Researcher: A tryptophan sits on one strand of the site, beside a lysine, a glutamate and an arginine. The target is small ribosomal subunit protein bS6: MTKYEILYIIRPNIEEEAKKALVERFDSILTDNGAANLESKDWETRKLAYEIQDFREGIYHIVTLEAATDSEALSEFDRLAKINGDILRHMITKVEA

The starting design is a helical minibinder: GREEIEDEFLEFIEAFLAGKPLSVEELESNLKKMKKAGMDKTIISMQEQLVELVKNGKPPDSLKAIN

Co-folded model of the target and the binder:
Amino acid sequence: MTKYEILYIIRPNIEEEAKKALVERFDSILTDNGAANLESKDWETRKLAYEIQDFREGIYHIVTLEAATDSEALSEFDRLAKINGDILRHMITKVEA
Amino acid sequence: GREEIEDEFLEFIEAFLAGKPLSVEELESNLKKMKKAGMDKTIISMQEQLVELVKNGKPPDSLKAIN
């Protein structure tokens, strides 16, 4: 089992209930595909009073998990995050000992 | 300040994902600042991994970079 870290940025103007559903969905994608010891939390929220053309800030969410190196958890997360219109950016890192 | 250190971290992440050249020295400098500021442990760990990815010439795609 290898430890992984994920940072993803959710668009700042998402409705609160939609944001909760998105986070729960992506947590489930990880656990349904082999992730264990999942920890999922907001890191920092910067909300603009007025939306601008460029989303320079957003809701930053971090996840830590453990998975086998050949598990589908990370590849499924990556695939689905890339096509989700509410996720602006994501990065996955592997924790090396 | 702390806000500027966080902004640098996010700029490095975005630059890496965009395939832009990154300086290991600048990444390591920001890592030291992050530790001194007592930032979130997971965020510090991600900066550490970013340093290693750049040192090892890993591709900008997050999933490819961790294989």
């Amino acid at each position: 089992m290898t430890k992984y870290e994920i940072l993803y940025i959710i668009r700042p103007n998402i409705e609160e209930e939609a944001k909760k559903a998105l986070v729960e969905r992506f947590d489930s994608i990880l656990t349904d595909n082999g992730a264990a010891n999942l920890e999922s939390k907001d890191w920092e929220t910067r909300k603009l009073a007025y939306e601008i053309q460029d989303f320079r800030e957003g809701i930053y969410h971090i996840v830590t998990l453990e998975a086998a190196t050949d598990s589908e958890a990370l590849s499924e997360f990556d695939r689905l995050a890339k096509i989700n219109g509410d996720i602006l950016r994501h990065m996955i890192t592997k924790v090396e000992a | 300040g702390r806000e500027e250190i966080e902004d640098e971290f996010l700029e490095f992440i975005e630059a890496f994902l965009a395939g832009k050249p990154l300086s290991v020295e600048e990444l390591e400098s920001n890592l030291k600042k992050m530790k001194k500021a007592g930032m979130d442990k997971t965020i510090i760990s991600m900066q550490e991994q970013l340093v290693e990815l750049v040192k090892n010439g890993k591709p900008p795609d997050s999933l490819k970079a961790i294989n």

Modeller: Every structure and outcome here is a computer prediction, not a measurement. That tryptophan is target W43, and the binder's first and third helices both rest on it. Each variant is compared with the template, the best design so far.

Researcher: What about I13L+Q49L+L50M+L53M? Binder I13 packs on target M91, which L50 and L53 graze, and Q49 lies against target T93 and K94.

Modeller: It ranks far lower. The binder shifts: L13 adds target L7, but L49 keeps only T93, both methionines lack steady contact, and binder S45 loses its hydrogen bond to target E5. The third helix probably sits less well.

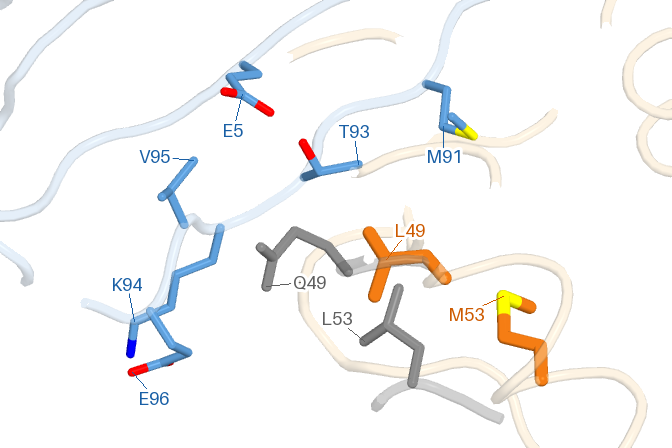
Q49L and L53M near target M91, T93 and K94, with old side chains gray, new ones orange and the target blue. Dashes in these pictures mark polar contacts in a single prediction; the text goes by what most predictions agree on, which may be fewer bonds.

Researcher: And M46L+S62L? Binder M46 covers target E5 and L7, and S62 meets target M91 and I92.

Modeller: The pair is predicted to diminish binding. L46 keeps both partners, but L62 makes no lasting contact, and binder D61 loses its salt bridge to target K82. Leucine may be too bulky at 62.

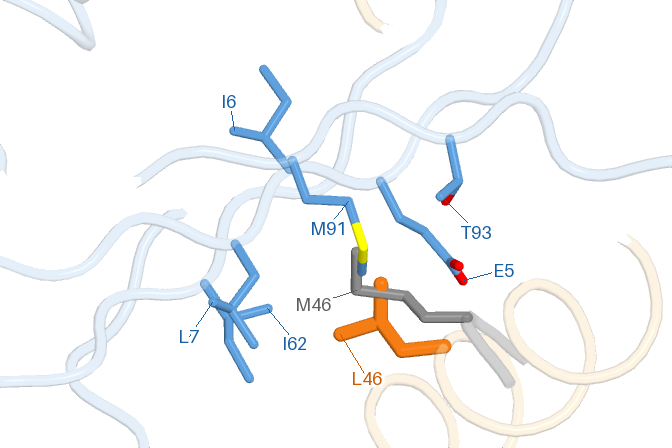
M46L beside target E5 and L7.

Researcher: In E3S+I13Y+E14L+I43V, binder E3 brushes target R46, I13 meets M91, E14 has no steady partner, and I43 packs on target W43 and I62.

Modeller: This is expected to be a much weaker binder. Y13 hydrogen-bonds to the target backbone at L7 and M91, yet the smaller V43 loses target I62, and the fourth helix sheds contacts. Lost packing may outweigh the new bonds.

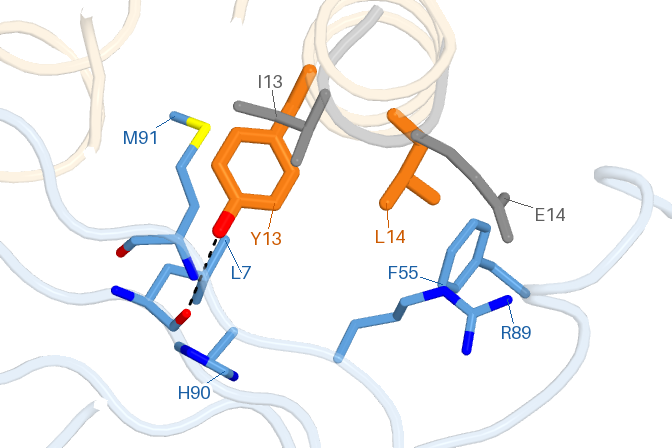
E14L and I13Y near target L7, F55 and M91.

Researcher: How does E3A+E6M+T42Y+I66R fare? Binder E3 grazes target R46, while E6 pairs with it and touches W43. T42 meets target E5, I62 and T64, and I66 nestles among target Y4, I92, T93 and K94.

Modeller: It is predicted to be strongly deleterious, with no reliable placement of the binder. Tyrosine may crowd the strands, or arginine may bring charge into a largely hydrophobic spot.

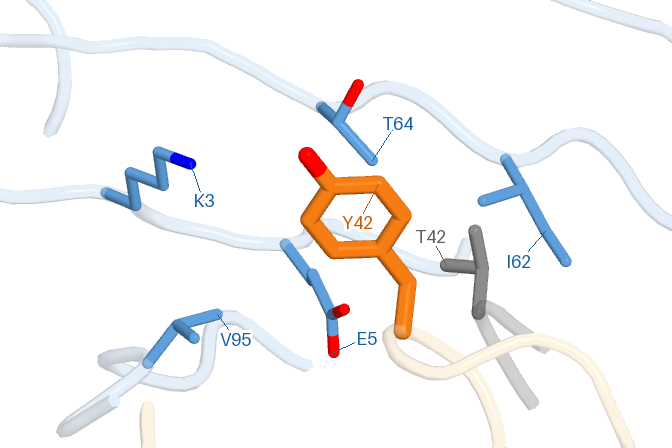
T42Y near target E5, I62 and T64.

Researcher: Take I43W+L50Y. Binder I43 rests on target W43 and I62, and L50 skims M91.

Modeller: These are predicted to destabilize the complex greatly. The binding arrangement becomes uncertain, perhaps because two large rings cannot fit between helix and sheet.

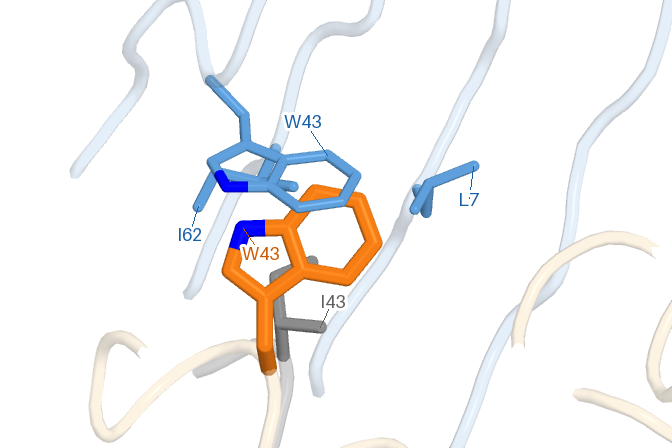
I43W overlaid on the template's pose, near target L7, W43 and I62.

Researcher: What of D40V+Q49Y? Binder D40 forms a salt bridge with target K41, and Q49 touches T93 and K94.

Modeller: The variant ranks far lower, and no dependable pose emerges. Valine cannot pair with lysine, which may contribute, though the tyrosine could matter as much.

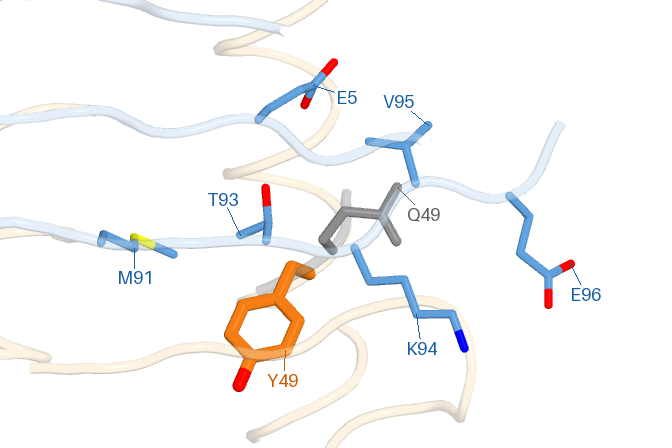
Q49Y near target T93 and K94.

Researcher: Consider E3P+E6Y+I43S+D61I. Binder E3 and E6 lie by target R46, E6 and I43 touch target W43, and D61 pairs with target K82 near the like-charged D78.

Modeller: Predicted binding diminishes sharply. In a shifted pose, I61 packs on target Y4, I92 and K94, but Y6 and S43 only skim the tryptophan. Uncovering that ring is a plausible cost.

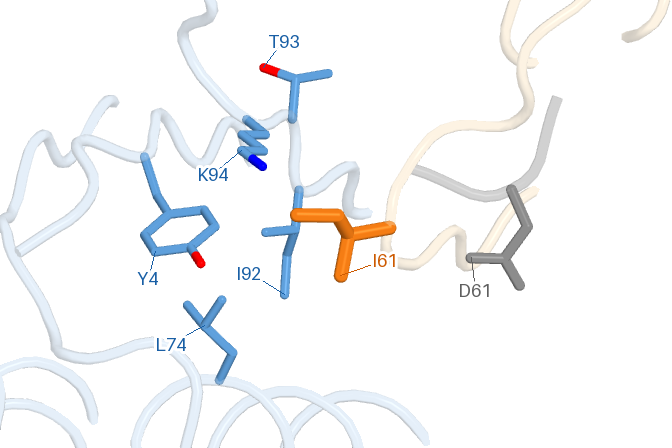
D61I near target Y4, I92 and K94, with the old binder overlaid on the new pose.

Researcher: And E6A+L10A? Binder E6 touches target W43 and pairs with R46, close to the like-charged E44. L10 packs on target W43 and Y60.

Modeller: This is predicted to boost binding, and it becomes the template. A6 retains W43, A10 retains Y60, and binder M46 gains target I62. Alanine suits helices, and trimming both side chains may let this one settle closer while removing repulsion from E44.

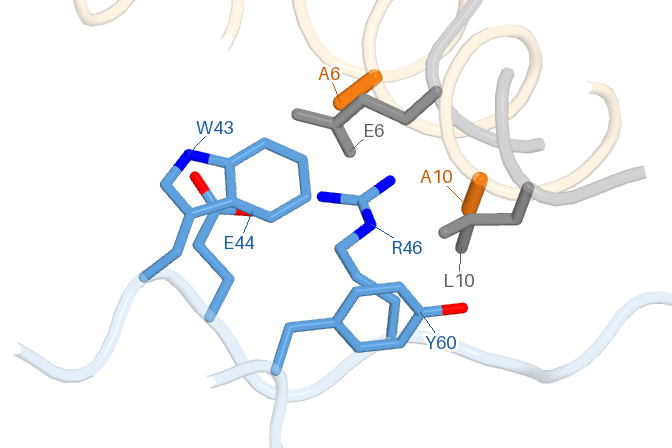
E6A and L10A beside target W43, E44, R46 and Y60.

Researcher: What about E3P+E14D+L63N+I66L? In this template, binder E3 bonds to target R46, and E14 hydrogen-bonds to target Y60 and the backbone of A49 and Y50. L63 packs on target L74, S75 and D78, and I66 sits by Y4 and I92.

Modeller: A much weaker binder is expected. D14 and L66 have no steady partners, and N63 moves to target I92. Aspartate is probably too short to reach the loop, and the fourth helix also loses hydrophobic packing.

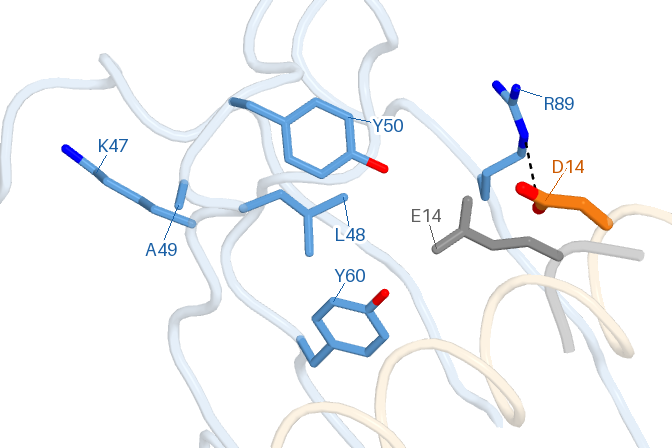
E14D near target A49, Y50 and Y60.

Researcher: In E3R+I66W, binder E3 starts out paired with target R46, and I66 touches target Y4, I92, T93 and K94.

Modeller: It ranks far lower. R3 merely brushes R46, and W66 packs on target L74 and I92, leaving the other three. Like charges and an oversized ring could both hurt.

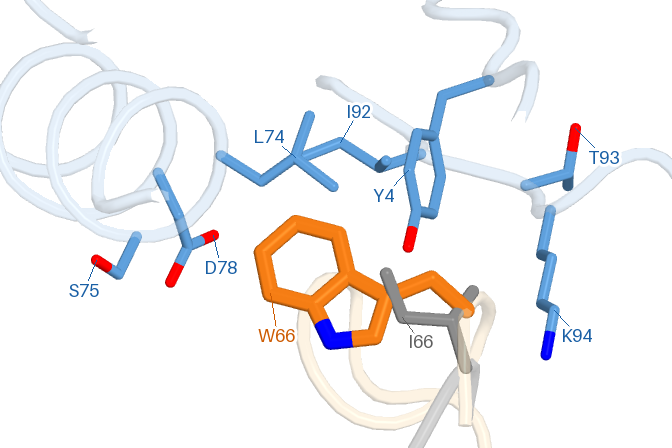
I66W among target Y4, L74, I92 and K94.

Researcher: How about D61E+L63K? Binder D61 pairs with target K82, and L63 lies on the target helix at L74, S75 and D78.

Modeller: The pair is predicted to be deleterious. Both new residues only graze the target, and binder S62 lets go of target I92. Keeping the negative charge at 61 does not preserve the bridge, and lysine probably substitutes poorly for leucine's packing.

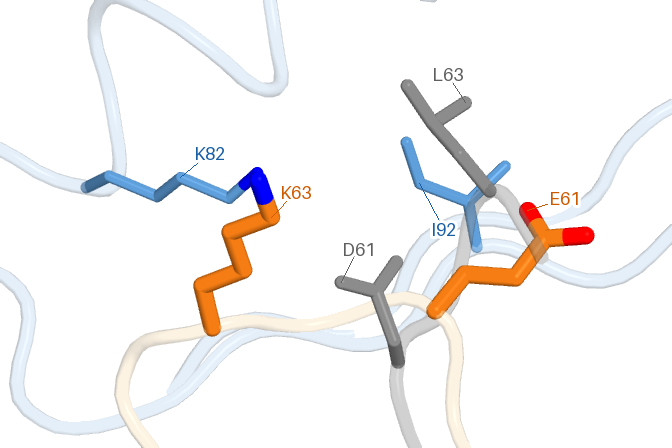
L63K and D61E near target K82 and I92, with the old binder overlaid on the new pose.

Researcher: And E11M+S62V? Binder E11 touches target A49, while S62 packs on target M91 and I92 and hydrogen-bonds to the latter's backbone.

Modeller: Together they are predicted to destabilize the complex. M11 keeps A49, but V62 holds I92 by packing alone, and neighbouring contacts disappear. Serine's small size and hydroxyl may help seat this helix.

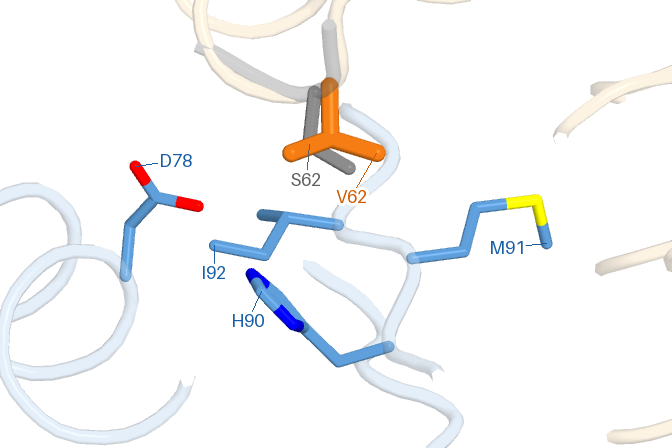
S62V beside target M91 and I92.

Researcher: Take D7E+I66S. Binder D7 pairs with target R46, and I66 fills the spot by target Y4 and I92.

Modeller: Predicted binding diminishes greatly. E7 hardly reaches R46, S66 loses steady contact, and the bridge to target K82 goes too. Serine likely leaves that spot unfilled, while glutamate's extra length may misplace the charge.

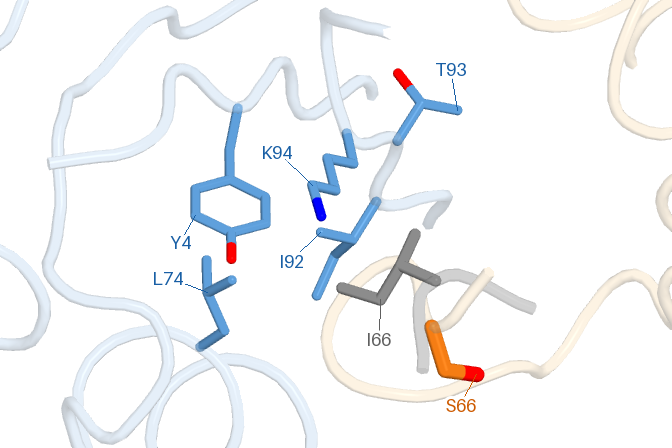
I66S near target Y4, I92 and K94.

Researcher: What of A6T+D7F+M46I+L53R? Binder A6 touches target W43, D7 pairs with R46, M46 spans target E5, I6, L7 and I62, and L53 grazes T93.

Modeller: It ranks lower. R53 gains a hydrogen bond to the backbone of target I92, but I46 keeps only E5, and both salt bridges to R46 vanish. Branched isoleucine probably lacks methionine's reach.

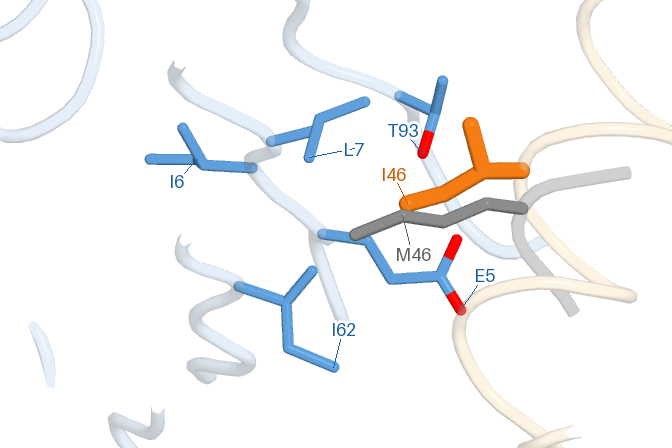
M46I near target E5, I6, L7 and I62.

Researcher: Consider E14N+D40N+M46L+I66V. Binder E14 grips target A49, Y50 and Y60, D40 pairs with K41, and M46 and I66 pack on the target's strands.

Modeller: This is expected to be a weaker binder. N14 keeps its bond to Y60 but loses the backbone bonds, and N40 forms no salt bridge. L46 gives up target I6 and I62, and V66 gives up Y4. These conservative replacements may add up to a looser fit.

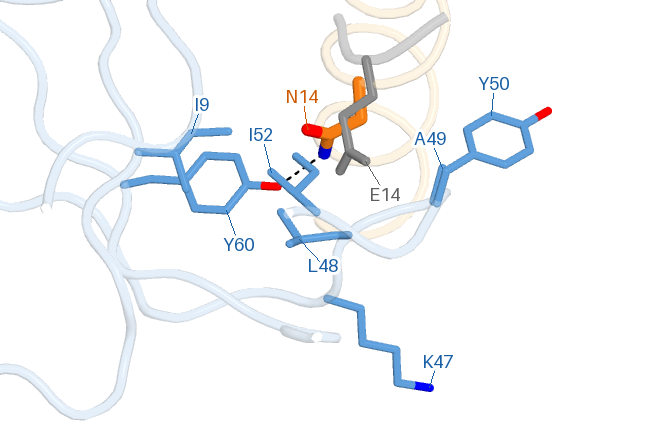
E14N near target A49, Y50 and Y60.

Researcher: How does D7S+L17I+K20L+D40G do? Binder D7 and D40 pair with target R46 and K41, L17 packs on target R89 and M91, and K20 on Y50.

Modeller: The set is predicted to be severely deleterious, leaving the binder's placement in doubt. Removing two salt bridges at once is one possible cause.

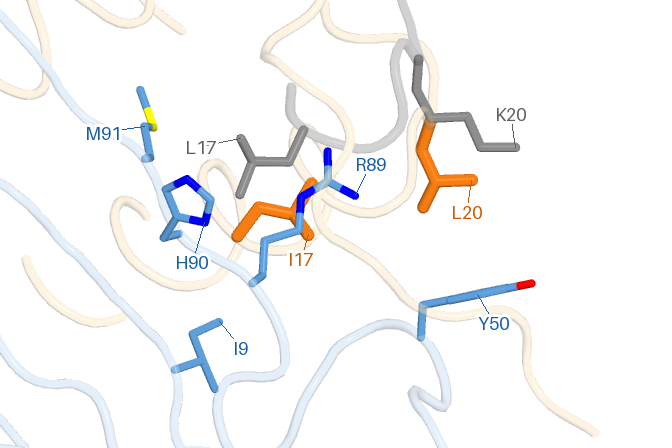
L17I and K20L near target Y50, R89 and M91.

Researcher: And E3D+E11M+E14G+F16L? Binder E3 pairs with target R46, E11 touches A49, E14 bonds to that same loop, and F16 skims M91.

Modeller: The variant ranks lower. The pose moves, and although D3 keeps its salt bridge, M11 and G14 only brush the loop. Glycine cannot supply glutamate's hydrogen bonds and may loosen the helix.

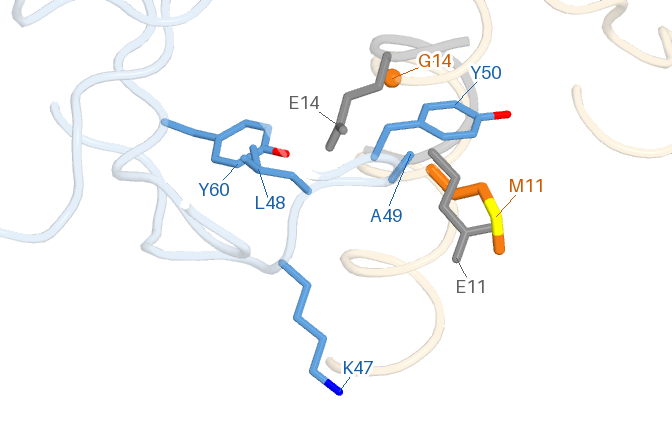
E14G and E11M near target A49, Y50 and Y60.

Researcher: What about A18I+S29R+I43L+L53M? Binder A18 and S29 have no steady partners, I43 packs on target W43 and I62, and L53 grazes T93.

Modeller: This is predicted to stabilize the complex, and it becomes the template. I18 reaches target Y50 and I52, binder A15 also meets Y50, and S62 gains a hydrogen bond to the backbone of target H90. L43 keeps only W43, M53 stays marginal, and R29 has no steady contact. Extra hydrophobic cover on the loop is a likely contributor, though no variant isolates it.

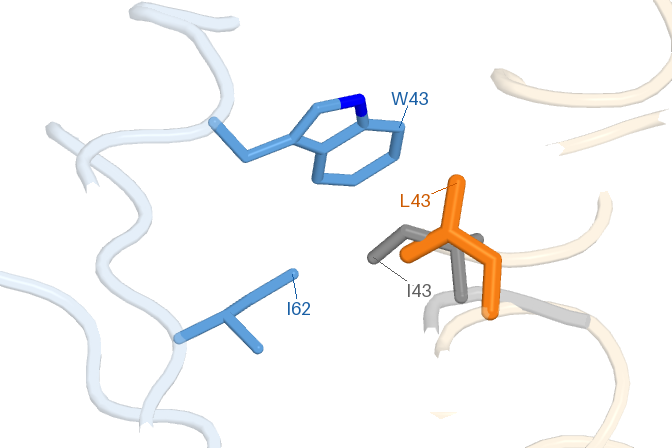
I43L beside target W43 and I62.

Researcher: Which design is best overall?

Modeller: That one, carrying E6A+L10A and A18I+S29R+I43L+L53M. It ranks far higher than the start, with a confidently predicted interface: GREEIADEFAEFIEAFLIGKPLSVEELERNLKKMKKAGMDKTLISMQEQLVEMVKNGKPPDSLKAIN

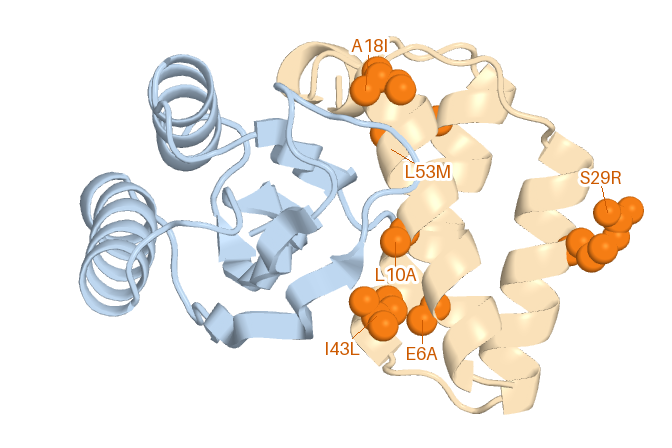
The final complex, with the target pale blue, the binder pale orange and side chains that differ from the start as orange spheres.

Researcher: So what does this target want?

Modeller: The predictions favor small residues at binder positions 6 and 10 and a medium aliphatic one at 43, all around target W43, with a long, flexible M46 across the strands. Binder D7, D40 and D61 supply charge partners for target R46, K41 and K82. At the target's loop around Y50, they favor glutamate at 14 for hydrogen bonds and isoleucine at 18 for packing. The fourth helix does best with serine at 62, leucine at 63 and isoleucine at 66.

Replacements always come in groups, so these preferences are inferences. The predictions argue against large rings on the third helix's contact face, shortening binder E14, removing the aspartates, and putting polar or charged residues at 63 or 66.